# Mutating a minibinder against a bacterial ATP-binding protein

The starting design was a 72-residue minibinder that laid two helices against a bacterial ATP-binding protein.

Target: MPATLNVIFGPCGAGKTTYAHALARRENAVPFVLDEWGARLFGPDVSGPIEFGWMLERMARCNALIWSTASAVLTAGTSVVLDIGAMRRADRERVRQMAEAEGWSLKWHFVDAPQEVRRARVASRNTAKGETFVMEVTPEMFELLEGVYEAPTPAELEGAVLNVSDHGGSAAPGEALAEALN

Starting binder: SEELREIIRKRIAELKGFIKVAKRKLSKVPKPGAPGNTGPVGAENAEERKSLTSLIKSYQKKIDVLEEELAQ

Co-folded model of the target and the binder:
């Protein structure tokens, strides 16, 4: 079978990283998880609150190297799994265009969960700092990332493998409306 | 405001479109007990059914919230 470019997308805290590693094991593919690269490369240098612009610049560097390396793996005939954000629709369209130009078999994976579940996961991960901890996401960072995230279009949804949780608690009225509009 | 209400209406229409897509995908997933729907294939189909069902429920909840807001 031809090598597959698997790309994961979804909002912050949805479980994308866990899904990515499980998928890579199942498909005998090489995983690339942007947050893990960022944490391992730059985490030791962090001594206080992370400024958003500083983080974005480092994530951009990691993303570029991930793409270069993943491209080489695909060309060698091995499948990959990318968990690289892909939060905006324009970013996902760029990936589609690149895969078409390179002749790669592209498969999207949409991972989602209700916002209150995702917010709780991020908060729990920050305090526990267990074996899967990659980088602290402050409440302020979570909200910034929520503002960047764009849900799938109908076309994207039609073509994607779906991993969607339906766990949801009651949200405050203002939060429920904002979540519904997102 | 009327601007907010129009944003809400547009979002409701979009969510209904997503639900329509999800239901169409769900109708194509082999049902429990169908021929060949066992072992690893059966497990994959069951997971897809679960994900599609969850997506439909999640988006319907969003629609319900938005429709309630419009009714006020």
């Amino acid at each position: 079978m031809p090598a597959t470019l698997n790309v994961i997308f979804g909002p912050c805290g949805a479980g994308k990283t866990t899904y990515a590693h499980a998928l890579a094991r199942r498909e005998n593919a090489v995983p690339f998880v942007l947050d893990e690269w960022g944490a391992r490369l730059f985490g030791p240098d962090v001594s206080g609150p992370i400024e958003f612009g500083w983080m974005l610049e480092r994530m951009a560097r990691c993303n570029a190297l991930i793409w270069s390396t993943a491209s080489a793996v695909l060309t060698a005939g091995t499948s990959v799994v990318l968990d690289i954000g892909a939060m905006r629709r324009a970013d996902r369209e760029r990936v589609r265009q690149m895969a078409e130009a390179e002749g790669w078999s592209l498969k999207w994976h949409f991972v989602d969960a209700p916002q209150e579940v995702r917010r709780a996961r991020v908060a729990s991960r920050n305090t526990a700092k267990g074996e899967t901890f990659v980088m602290e996401v402050t409440p302020e960072m979570f909200e910034l990332l929520e503002g960047v995230y764009e849900a799938p279009t109908p076309a994207e949804l039609e073509g994607a493998v779906l991993n969607v949780s339906d766990h949801g608690g009651s949200a405050a009225p203002g939060e429920a409306l904002a979540e519904a509009l997102n | 405001s009327e601007e907010l209400r129009e944003i809400i209406r547009k979002r409701i229409a979009e969510l209904k479109g997503f639900i329509k897509v999800a239901k169409r995908k769900l109708s194509k997933v082999p049902k429990p007990g169908a021929p060949g729907n066992t072992g690893p294939v059966g497990a994959e189909n069951a997971e897809e059914r679960k994900s599609l069902t969850s997506l439909i429920k999640s988006y319907q909840k969003k629609i319900d919230v938005l429709e309630e807001e419009l009714a006020q």

Binder helix 1 met the target's helix containing P154, L157 and E158, and reached its C-terminus. Binder helix 2 ran along the target's L162–S165 strand to its L177–L181 helix. None of these binders was made or assayed, so every structure and outcome is a computed prediction.

Each step mutated the incumbent, the best design so far. Mutated positions are always the binder's.

## L66→M

L66, in helix 2, rested on target A180 and L181. The L66→M variant was predicted to engage the target less strongly than the incumbent and was dropped. No reliable pose emerged, but flexible methionine may have fitted this hydrophobic patch less snugly than branched leucine.

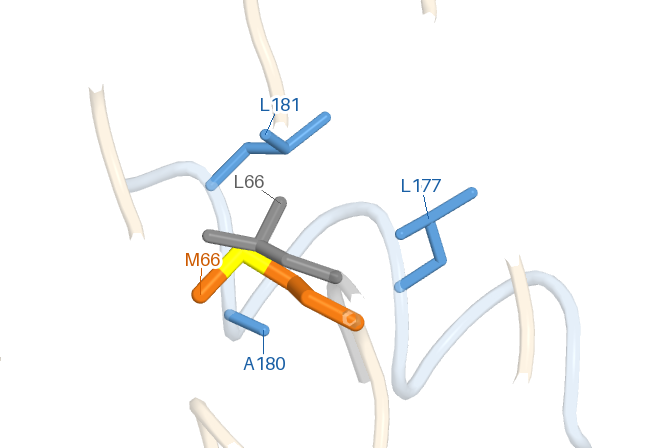
L66→M near target L177, A180 and L181, with the old side chain gray, the new one orange and target residues blue. These views use one predicted model apiece and draw its polar contacts as dashes; only those that persist from model to model count as bonds in the text.

## R11→V

R11, in helix 1, hydrogen-bonded to the target backbone at A180, L181 and N182 and lay against L181. The mutation sharply decreased predicted affinity and was discarded. The binder's placement became uncertain, plausibly because valine has neither arginine's reach nor its hydrogen-bond donors.

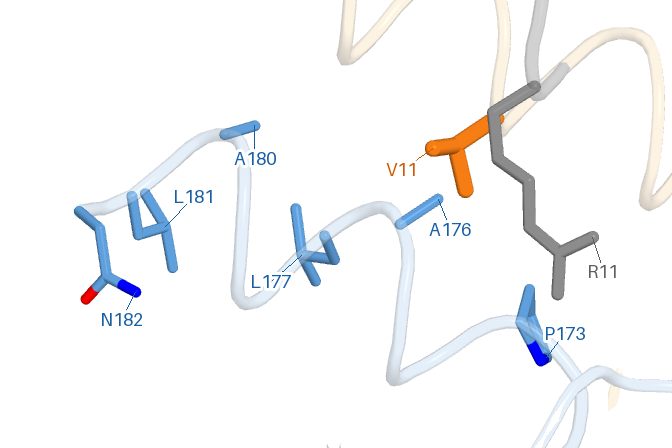
R11→V with target residues including A180, L181 and N182.

## A46→F

A46, in helix 2, made no lasting contact with the target. For A46→F, predicted affinity fell relative to the incumbent, so alanine stayed. With no dependable pose and no original contact to lose, the contacts did not explain the decline.

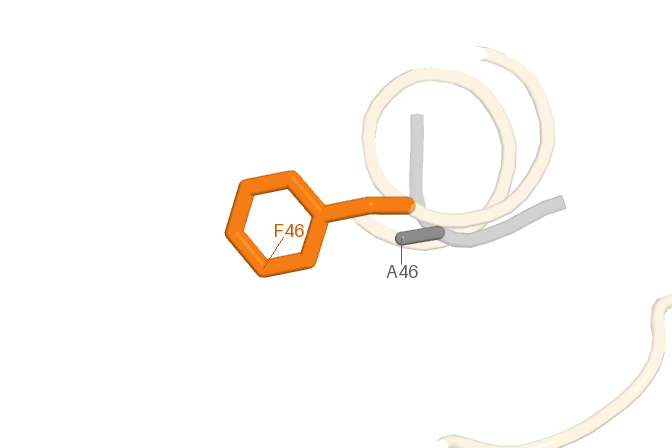
A46→F, with no target residue close enough to draw.

## V21→E and L52→M

V21, in helix 1, sat against target P154, L157 and E158, while L52, in helix 2, touched target L162. The variant's predicted affinity decreased greatly, and the pair was rejected. The complex could not be modelled confidently. A carboxylate beside hydrophobic residues and acidic E158 was a plausible cause, but neither mutation was tested alone.

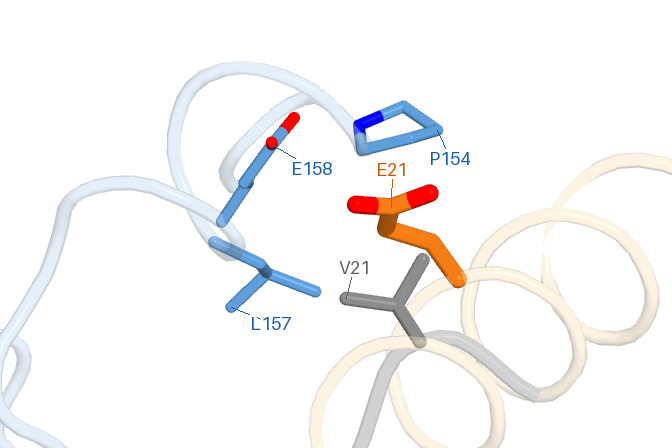
V21→E with target P154, L157 and E158.

## R11→A

This step shortened R11, the binder's link to the backbone of target A180–N182, to alanine. By prediction, the variant might well bind less tightly than the incumbent, and it was set aside. Its pose was unresolved. Like valine, alanine offered no side-chain hydrogen bonds, although that did not explain why its penalty was smaller.

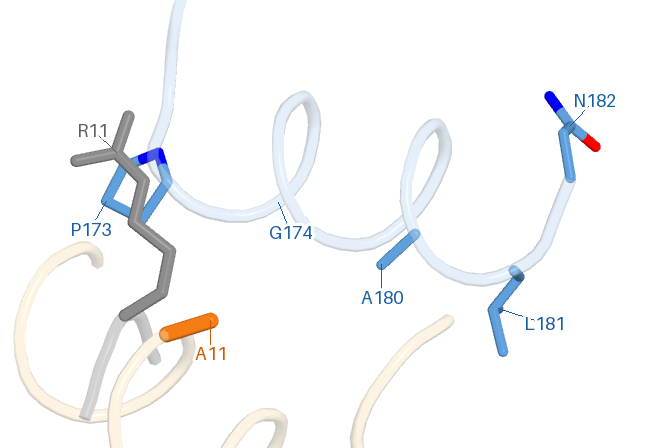
R11→A with target residues including A180, L181 and N182.

## R11→F and K62→Y

R11 again gave way, together with K62 in helix 2, which formed a salt bridge and a backbone hydrogen bond with target E179 and touched A180. Predicted recognition was far poorer than the incumbent's, and neither mutation was kept. No trustworthy pose resulted. Losing arginine had already proved costly, so the effect of K62→Y remained unknown.

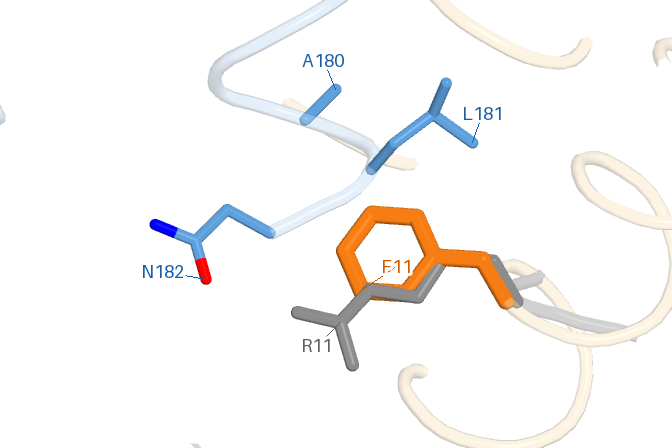
R11→F, laid onto the earlier design's pose, with target A180, L181 and N182.

## L55→Y

L55, in helix 2, leaned on V164 in the target's strand. The L55→Y variant was predicted to engage the target less strongly, so leucine remained. The model settled on no clear arrangement; tyrosine may have been too bulky or polar for this hydrophobic spot.

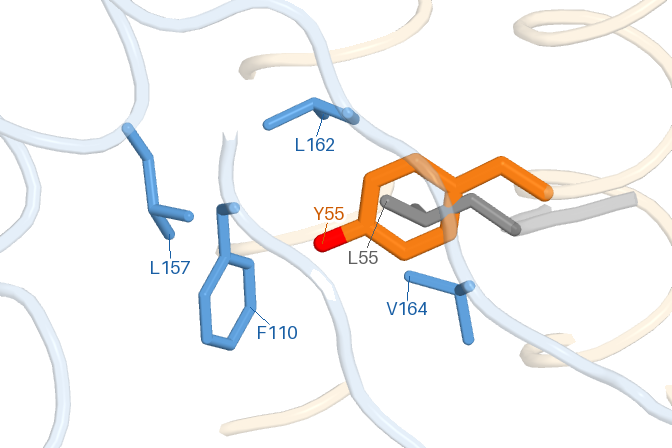
L55→Y with target F110, L157, L162 and V164.

## E14→K and F18→V

In helix 1, E14 formed a salt bridge with target R89, and F18 covered target P152, T153, P154 and L157. Together, the mutations barely altered predicted affinity, and the incumbent stood. K14 found no stable partner, and V18 touched only P154. Either the lost contacts mattered little or the two mutations offset each other.

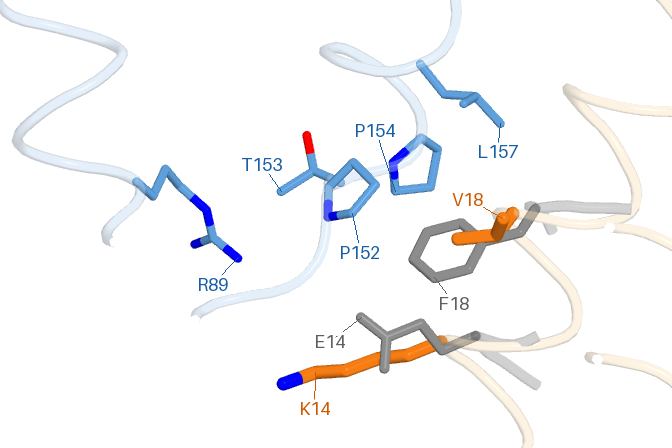
E14→K and F18→V with target R89, P152, T153, P154 and L157.

## F18→L and S51→N

F18, lying across target P152–P154 and L157, was mutated alongside S51 in helix 2, which hydrogen-bonded to the backbone of target L162 and V164 and touched L162 and N163. Predicted affinity rose greatly, and this variant became the incumbent.

L18 kept all of phenylalanine's partners except P152, and N51 reproduced serine's contacts. Binder K57 even lost its salt bridge to target D166, so the contacts did not account for the gain. Leucine may have fitted better, or the amide may have suited the strand edge, but neither could be credited separately.

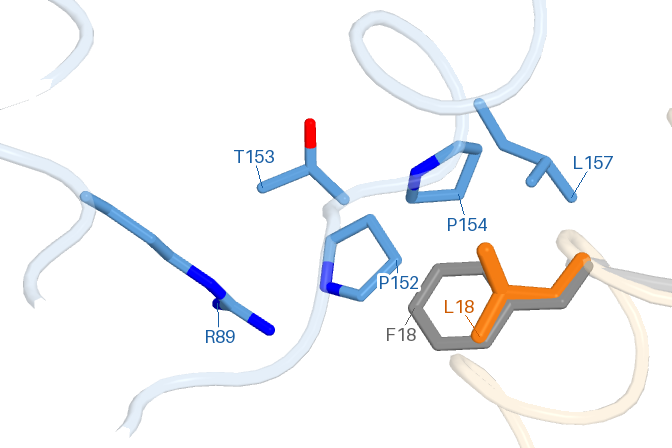
F18→L with target R89, P152, T153, P154 and L157.

## E14→R

E14, the salt-bridge partner of target R89, was now mutated alone. The variant's predicted affinity decreased steeply, and glutamate was retained. R14 sat close to R89, and binder R11 lost its hydrogen bond to target N182. Repulsion was a likely contributor. Lysine had been tolerated here, but alongside F18→V and without a steady approach to R89.

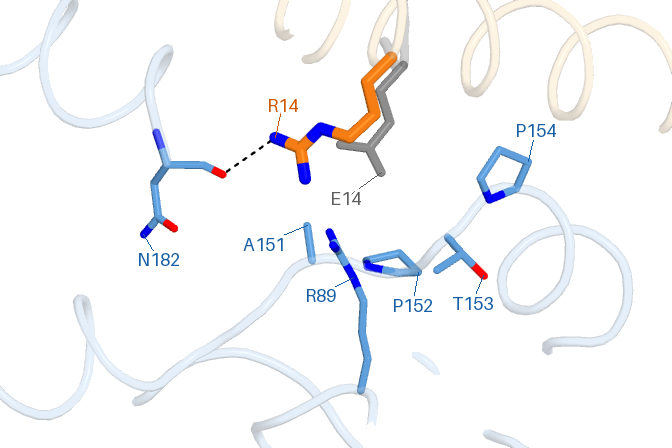
E14→R with target residues including R89, P154 and N182.

## L18→M

L18 lay on target T153, P154 and L157. Predictions suggested that L18→M might well bind less tightly than the incumbent, so it was not adopted. Methionine kept those partners and added P152, while binder N51 slipped off target N163. Shape may have mattered more here than the breadth of contact.

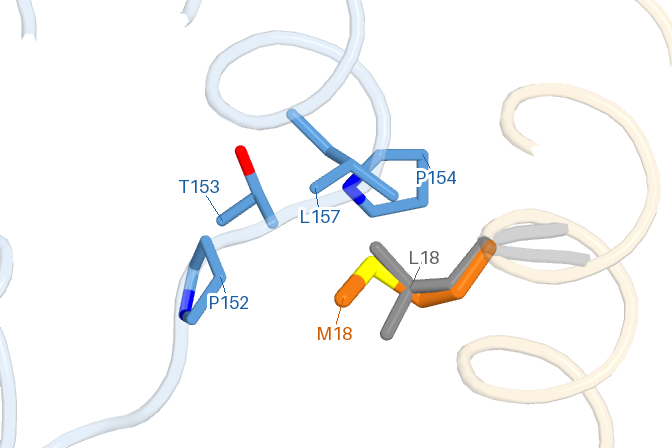
L18→M with target P152, T153, P154 and L157.

## Y59→L

Y59, in helix 2, only grazed target F110, P152 and L157. Predicted recognition by Y59→L was much poorer, and tyrosine stayed. The variant had no convincing pose. Such light contacts did not explain so large a loss, though the ring may have filled space or braced the binder's helices.

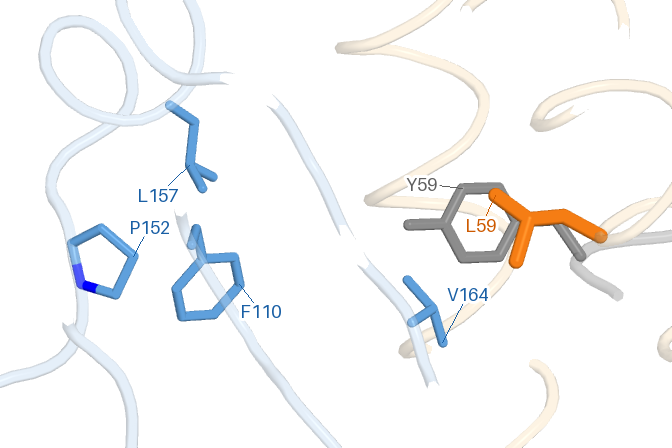
Y59→L with target F110, P152, L157 and V164.

## K25→R

In the incumbent, K25 of helix 1 hydrogen-bonded to the backbone of target E158 and A160. The K25→R variant was predicted to engage the target more strongly and took over as incumbent. Arginine kept those bonds, added one to the L157 backbone and lay against E158 and L162. Its broad guanidinium group probably suited the carbonyls exposed where this target helix ends.

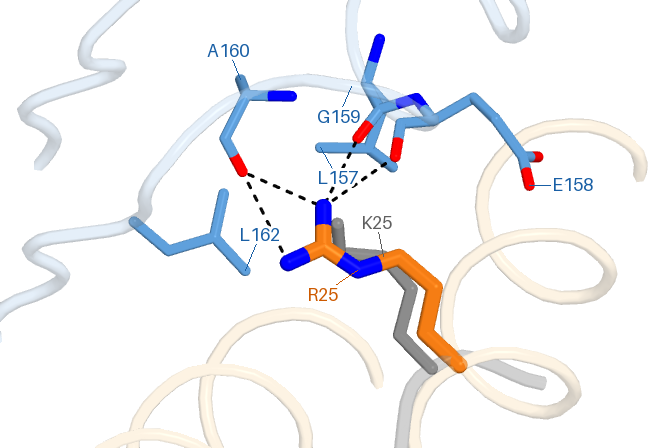
K25→R with target L157, E158, G159, A160 and L162.

## V65→Y

V65, in helix 2, touched target A176 and A180. The mutation left predicted affinity essentially unchanged and was not carried forward. Tyrosine contacted A176 and L177, while binder E69 lost its hold on L177, suggesting an even exchange of packing.

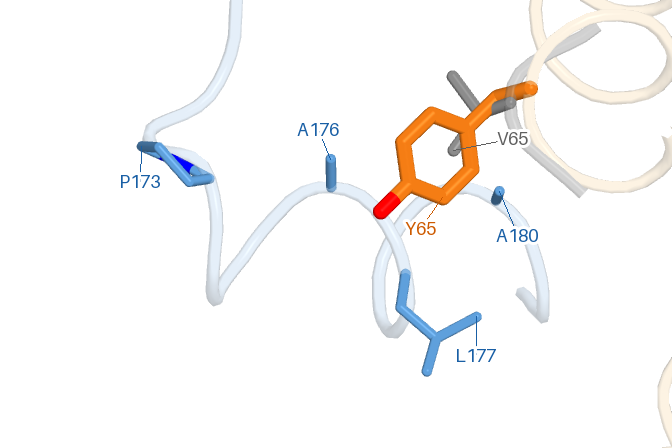
V65→Y with target P173, A176, L177 and A180.

## L52→R

L52 made a hydrophobic contact with target L162. For L52→R, predicted affinity fell far below the incumbent's, and the mutation was rejected. No secure pose was found. A long, charged side chain was probably a poor replacement in a leucine-to-leucine contact.

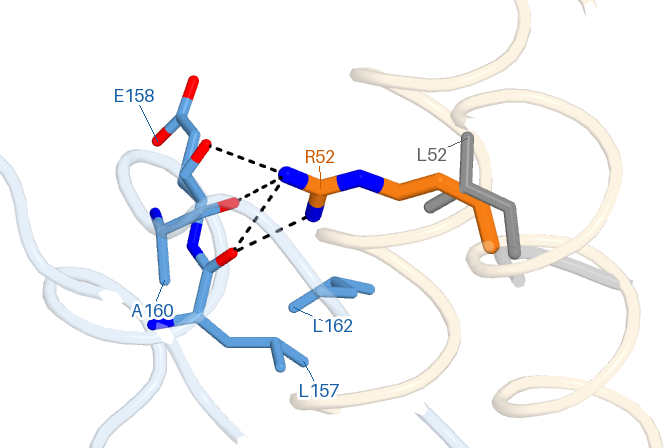
L52→R with target L157, E158, A160 and L162.

## S58→N

S58, in helix 2, had no consistent target partner. The variant's predicted affinity increased, making it the incumbent. Asparagine reached target P114 and D166 and hydrogen-bonded to the S165 backbone. The longer polar side chain apparently bridged a gap that serine could not, extending the grip along the strand.

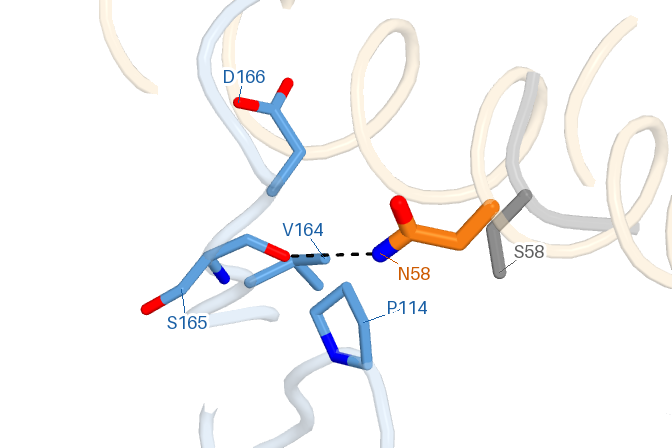
S58→N with target P114, V164, S165 and D166.

## K28→R

K28, in helix 1, merely brushed target E158. The K28→R variant was expected to bind about as tightly as the incumbent, and lysine was kept. Arginine formed a salt bridge with E158, which perhaps added little because binder R24 already paired with that glutamate.

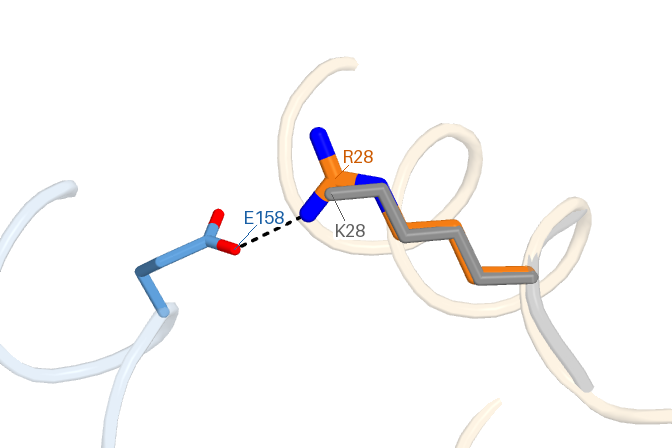
K28→R with target E158.

## N51→E

N51 hydrogen-bonded to the backbone of target L162 and V164 and touched L162 and N163. Predicted recognition by N51→E was poorer, so asparagine remained. Glutamate kept the V164 bond but lost the one to L162, and binder S54 lost its bond to target D166. Serine and asparagine can both donate and accept hydrogen bonds, whereas charged glutamate only accepts, which probably suited this strand less well.

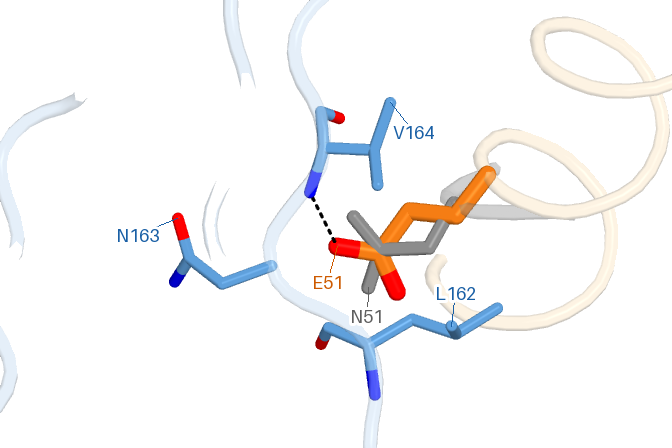
N51→E with target L162, N163 and V164.

## What the target wants from a binder

The best design carried F18→L, S51→N, K25→R and S58→N. It was predicted to bind far better than the starting design, with a confidently modelled interface.

Final binder: SEELREIIRKRIAELKGLIKVAKRRLSKVPKPGAPGNTGPVGAENAEERKNLTSLIKNYQKKIDVLEEELAQ

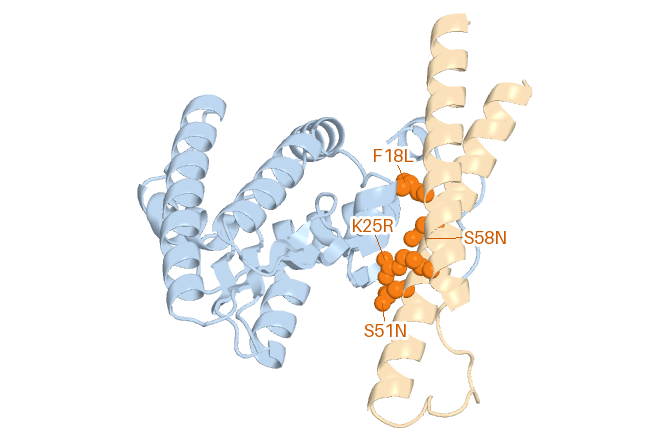
The whole final complex, with the target pale blue, the binder pale orange and side chains that differ from the start as orange spheres.

The predictions favored side chains that hydrogen-bond to the target's backbone. These were arginine at binder position 11 for the C-terminus, arginine at 25 for L157, E158 and A160, and asparagine at 51 and 58 for the L162–S165 strand.

They also favored moderately sized hydrophobic residues: binder L18 and V21 on target P154 and L157, L52 on L162, L55 on L157 and V164, and L66 on A180 and L181. The evidence for V21 came only from a paired mutation. Tyrosine was worth keeping at binder position 59 despite its light contact, while the substitutions at 28 and 65 made little difference.

The predictions argued against removing binder R11, placing arginine at 14 beside target R89, putting charge at 51 or 52, adding aromatic bulk at 46 or 55, and using methionine at 18 or 66.